Designing a minibinder against a DUF4304 domain-containing protein

This site on a DUF4304 domain-containing protein from Pseudomonadota poses a problem of mixed chemistry. Acidic and basic side chains lie among polar groups and nonpolar patches, spread over helices, strands and loops. A binder has to cover the greasy parts while accommodating the charges and any backbone groups it buries.

The target sequence is MNDVKKFLLQEGYLQINRTNNFYKLNHDFYMVVYLQRKSDGSLYFFNVGIHPRFLLNTTNDVIEEVDCALRTRIGTLSTVEAERKEELGKLISDLHQFSVHYSEYKSIFNTNNPCDLAHQHKILHTFSITQVNLCRLYVEYYDFLNNKDIALLFANYGLSIVPKLAVIPKKFFKEYVKLNTMLS

The starting design, a 63-residue minibinder, is VTNHDVAIDPRTHRVYRPDDDSDNALELLSPTQTGDVVRYVVERVDAATGRTEIFTAEVEVPR

This is the structural model for those sequences.
Amino acid sequence: MNDVKKFLLQEGYLQINRTNNFYKLNHDFYMVVYLQRKSDGSLYFFNVGIHPRFLLNTTNDVIEEVDCALRTRIGTLSTVEAERKEELGKLISDLHQFSVHYSEYKSIFNTNNPCDLAHQHKILHTFSITQVNLCRLYVEYYDFLNNKDIALLFANYGLSIVPKLAVIPKKFFKEYVKLNTMLS
Amino acid sequence: VTNHDVAIDPRTHRVYRPDDDSDNALELLSPTQTGDVVRYVVERVDAATGRTEIFTAEVEVPR
């Protein structure tokens, strides 16, 4: 484990308290690495989360990977330190490439047309995220930009695709439409 | 799938990654607490295909 922590610190990550979460600010995104030990003790899962800065609450500047809006697993590492040098080198290289790719908002928020969300195959696949939850992020993004018209397009699209049982996202879309339709 | 092993903290509703080799993710759709039990409606996203499955799970809140 000390070898993994050393490389993460060298890459500019800071450990969150005494947890296996390591964070840094990567331009438009807050990035978090979570080293999850498999229950059988054979390996660590190398989990990575990104969280748009515009969603950060200043009283909660440090979030764990589990709290990130977009989460993925980029690999695994043997728990045996002597056996993982090559694996660790590859994962750190992959982490660096990941941070370069997901550095600006446009890497995620790249359309103003809700119909394009179904075709965001790379984002949907990489983060194992639903169109509904991606759509919610788009509403929040265009609201952050103060583009209420485009945010409303995404919120209405979200209502059209949200599953019946998905109470949390349905409530979000309904409230956004209600508040922003009444203001026109 | 009716898998009973969800990694959800009933106090925070945080959803953790599965403890297996899959890249599947869980998305929380709703929590409903009755007494010391939280019932979750959860959507599992298959990382390889993007297909989803909705199921329920119950978790007891520790004392």

All structures here, and all verdicts on whether a change helps, hurts or leaves binding alone, come from computation rather than measurement. Each candidate is built on the best design so far, called the parent, and compared with it. Changes always refer to binder residues.

A47R is predicted to be deleterious. In the parent, A47 sits in a loop and hydrogen-bonds through its backbone to target H125. A long, charged side chain may be hard to fit there, but the candidate cannot be placed reliably on the target, so its contacts are unknown.

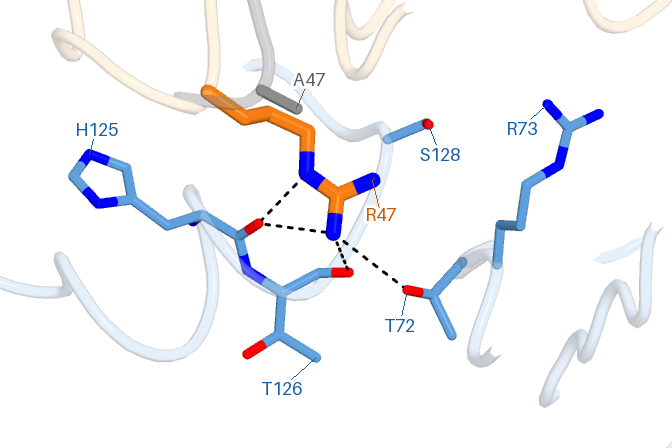
A47R near target H125 and S128, with the old side chain in gray, the new one in orange and target residues in blue. Dashes in these pictures mark polar contacts in a single prediction; a bond that most other predictions lack is treated as absent in the text.

V15P ranks far worse, and its binding mode is uncertain. The backbone of loop residue V15 hydrogen-bonds to target R71. Proline has no amide hydrogen and restricts the chain, either of which could disrupt that bond.

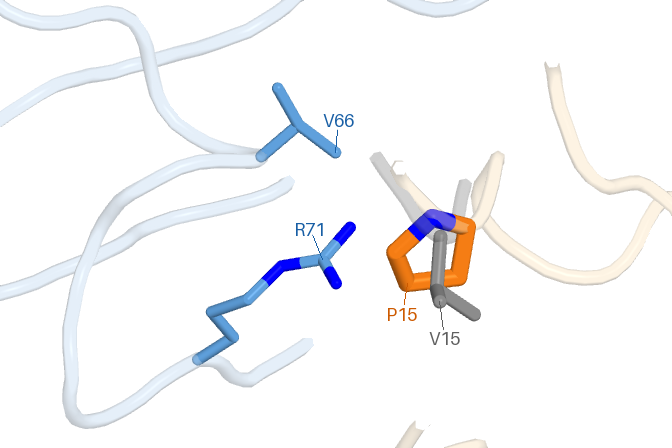
V15P with target V66 and R71.

R14H/R17W/L29W is a far poorer predicted binder. In the parent's loop, R14 forms salt bridges with target E64 and D67, while R17 lies against target R73 and bonds through its backbone to Q36. L29, in the first strand, pairs its backbone with target V167 and I168. No dependable complex emerges, and the three effects cannot be separated.

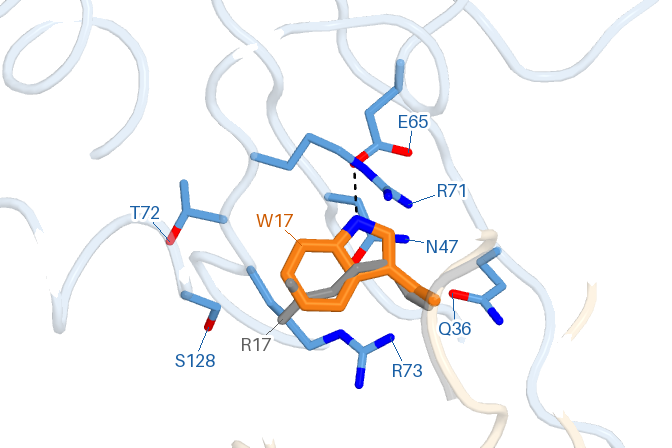
R17W with target Q36, E65, R71 and R73.

S22Q/L28V/A47T comes out behind in the prediction. Loop residues S22 and A47 make backbone hydrogen bonds to target R73 and H125, respectively, and L28, in the first strand, rests on target I168. The model settles on no clear arrangement, leaving the responsible change unidentified.

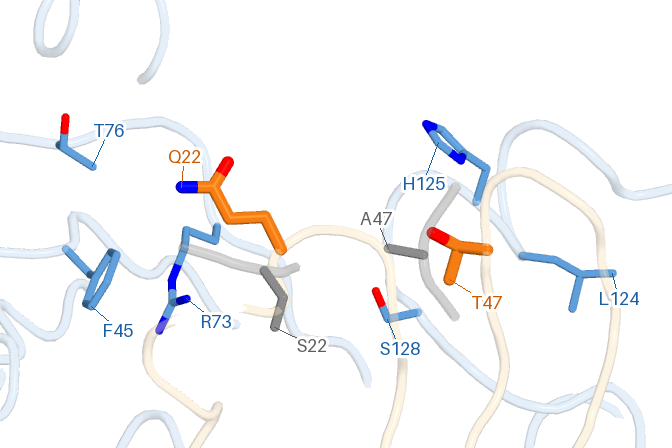
A47T and S22Q with target R73, H125 and S128.

P18Q ranks far worse and has no trustworthy placement. The backbone of P18 accepts a hydrogen bond from target R73. Glutamine has the same carbonyl, so the loss may reflect the proline ring's role in shaping this loop.

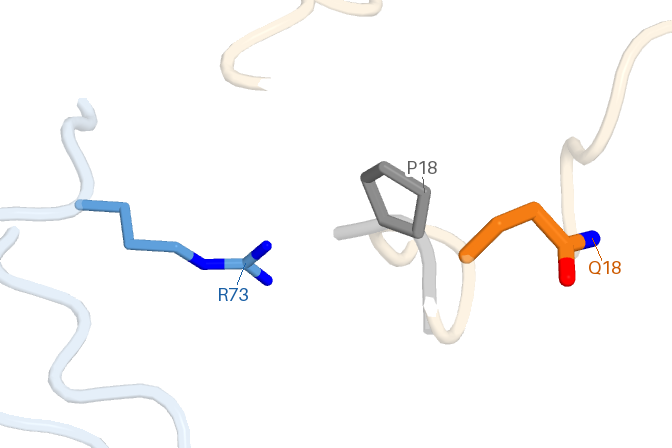
P18Q with target R73.

R17A/P18M/L29R is predicted to be strongly deleterious. It removes the side chain lying against target R73, replaces the loop proline, and puts a charge where L29 meets target A166. Any of these could matter, and the modelled complex is too uncertain to say which.

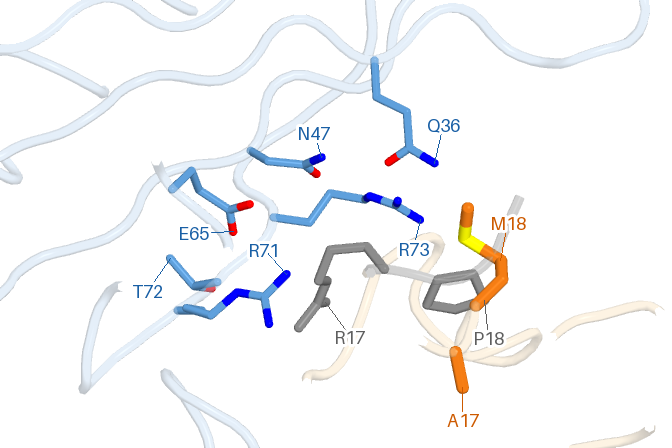
R17A and P18M, laid onto the earlier design's pose, with target Q36, R71 and R73.

E27R is a poorer predicted binder, with no well-defined complex. E27, in the first strand, hydrogen-bonds to target N133 and to both the backbone and side chain of T130. Arginine cannot stand in for a carboxylate as an acceptor, which probably explains the loss.

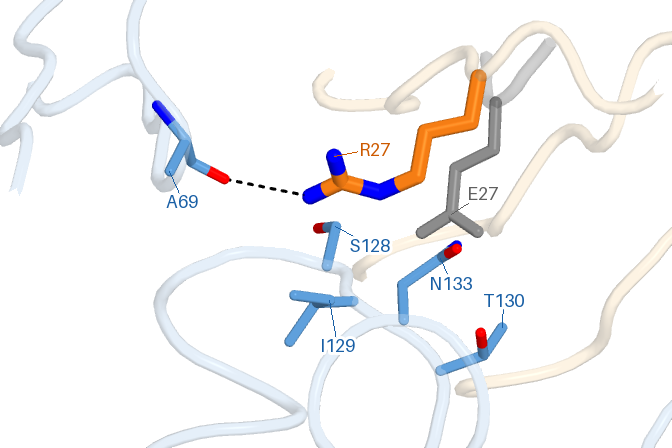
E27R with target T130 and N133.

D19N/V45N/A47N falls far behind in the prediction. Loop residue D19 hydrogen-bonds to target S39, V45 in the second strand touches target S128, and A47 bonds to target H125. The changes remove a charge and make two nonpolar side chains polar, but without a reliable structure none can be singled out. The starting design is still the parent.

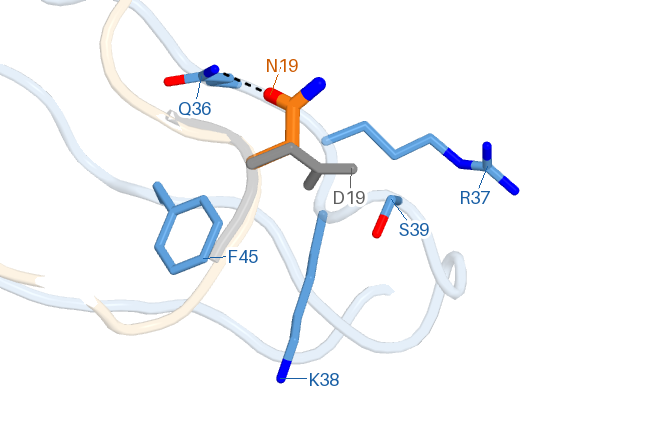
D19N with target K38 and S39.

A25L is predicted to be beneficial. Loop residue A25 only grazes target S128, whereas leucine reaches target R71. Arginine's hydrocarbon stem can support a nonpolar neighbour, a plausible source of the gain. Elsewhere, binder P18 gains a backbone hydrogen bond to target Q36, and binder E27 loses its bond to target N133. This candidate becomes the parent.

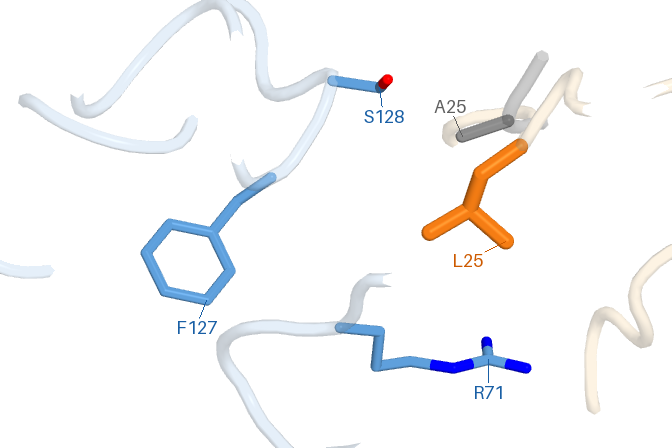
A25L with target R71 and S128.

E27K ranks far worse, and where it sits on the target is unclear. The parent's glutamate still hydrogen-bonds to target T130. Lysine, like arginine, reverses the charge and supplies only donors, suggesting again that this spot needs an acceptor.

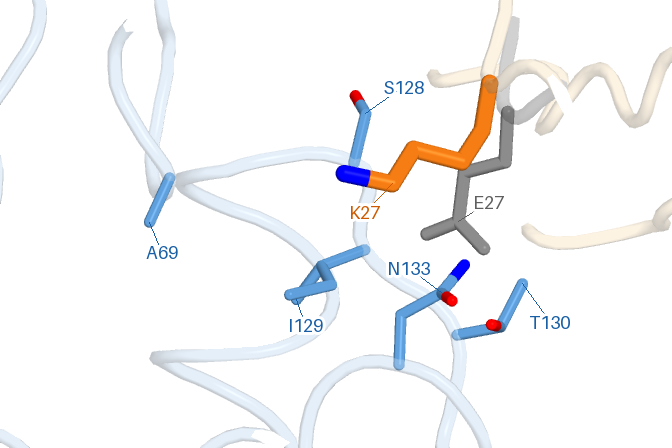
E27K with target T130 and N133.

L28V comes out behind in the prediction. Leucine sits against target I168, while the shorter valine hardly reaches it, and binder D19 also loses a backbone hydrogen bond to target S39. Side-chain reach appears to matter on this nonpolar patch.

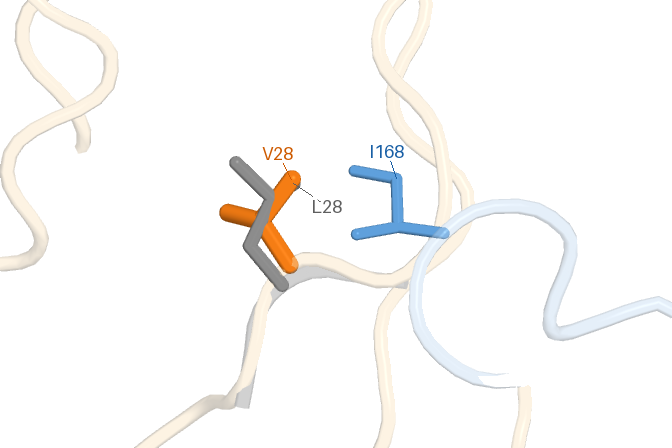
L28V with target I168.

P31A is a better predicted binder. Proline, in the first strand, contacts target I168, but alanine only brushes it, and binder S22 loses its backbone bond to target R73. These losses do not explain the gain, although the strand may relax without the ring. P31A joins A25L in the parent.

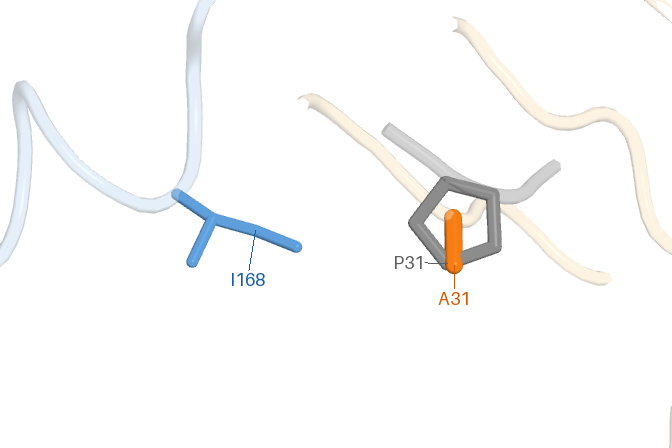
P31A with target I168.

S22A is predicted to be strongly deleterious and yields no convincing complex. In this parent, S22 makes only glancing contact with target R73, so the interface offers little explanation. Its hydroxyl may help hold the binder's own loop in shape.

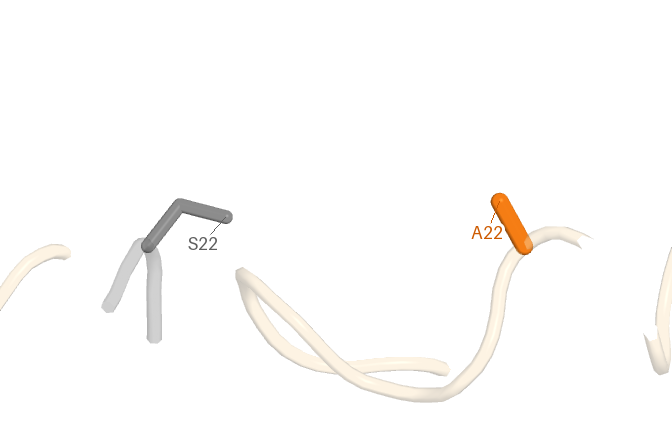
S22A, laid onto the earlier design's pose.

R17W/L29W/E43V ranks better. R17 carries a positive charge close to target R73. Tryptophan removes that likely repulsion and gives up a hydrogen bond to the backbone of target R71, but it spreads across N47, R71, T72 and R73, hydrogen-bonds to E65 and keeps the backbone bond to Q36. W29 preserves the backbone pairing with target V167 and I168 and extends its contact from A166 to P163 and L165. In the second strand, V43 largely gives up the contact E43 has with target T130. Binder D19 now bonds to target S39 through its side chain instead of its backbone, and binder I54 leaves target P163.

The broad indole rings plausibly drive the gain, though no change is isolated. The same two tryptophans rank far worse alongside R14H on the starting design, so their context evidently matters. All three changes pass into the parent.

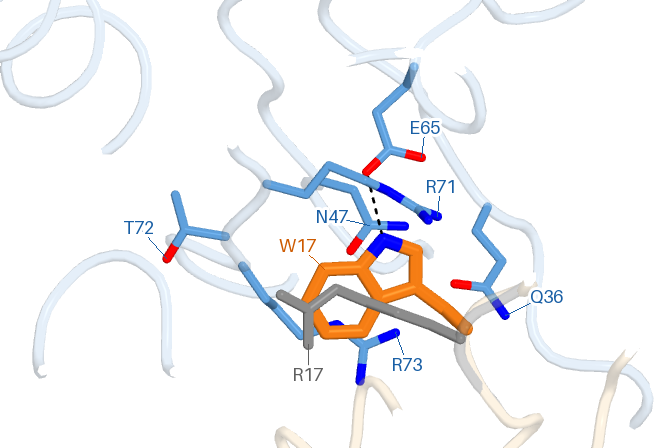
R17W with target Q36, N47, E65, R71, T72 and R73.

L26Y is predicted to be neutral. Neither leucine nor tyrosine makes lasting contact with the target from this loop position, so the ring presumably has nothing to add. The parent keeps L26.

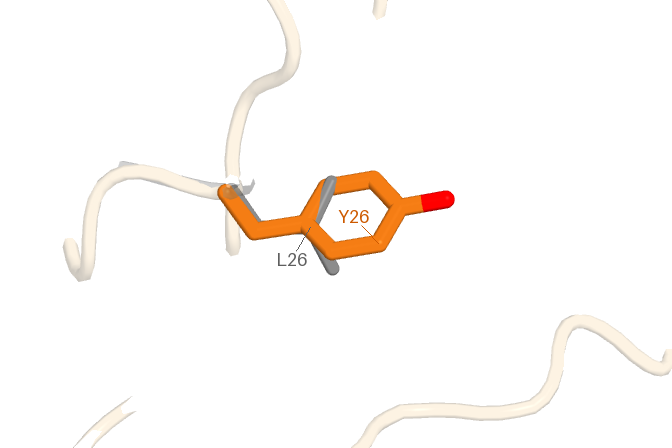
L26Y in the binder.

R14H/P18T/L28V is a poorer predicted binder. H14 stays against target V66 and hydrogen-bonds to D67, but the salt bridges to E64 and D67 are gone, as expected for a shorter, mostly uncharged side chain. T18 retains the backbone bond to target Q36, and V28 again falls short of target I168. Since L28V is already unfavorable alone, the cost of the other changes remains uncertain. The parent stands.

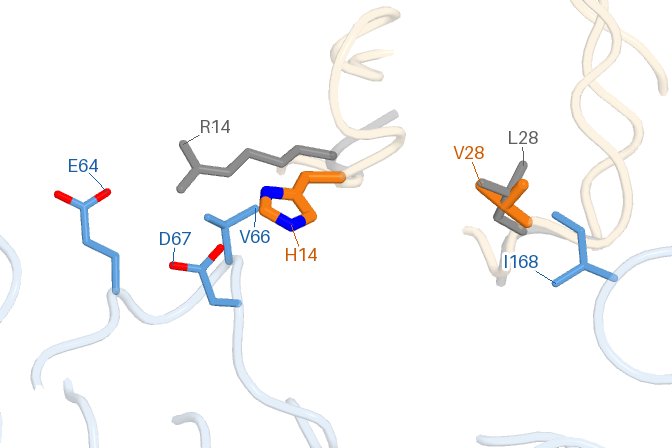
R14H and L28V with target E64, V66, D67 and I168.

The best design overall carries R17W/A25L/L29W/P31A/E43V. It ranks far better than the start, and its interface is modelled with confidence.

Its sequence is VTNHDVAIDPRTHRVYWPDDDSDNLLELWSATQTGDVVRYVVVRVDAATGRTEIFTAEVEVPR

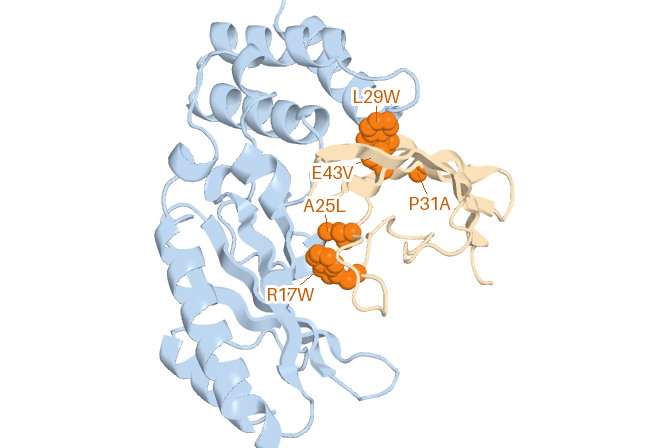
The whole final complex, with the target in pale blue, the binder in pale orange and side chains that differ from the start as orange spheres.

The predictions favor a binder that grips this target with a loop and an adjoining strand. In the loop, they favor arginine at 14 facing target E64 and D67, a broad aromatic at 17 over target R71 to R73, and leucine at 25 against R71. The acids at 19 and 21 meet target S39 and K38, and Y16 covers target V66. In the strand, they favor an acceptor at 27 for target T130, leucine's reach at 28 for I168, tryptophan at 29 over P163, L165 and A166 with its backbone pairing intact, and alanine over proline at 31. Support for the tryptophans and V43 comes only as a group, and support for R14 and the loop acids rests on contacts or combined changes.

The predictions argue against proline at 15, a positive charge at 27, valine at 28 and arginine at 47. They also favor keeping P18 and S22, whose value may lie in shaping the loop.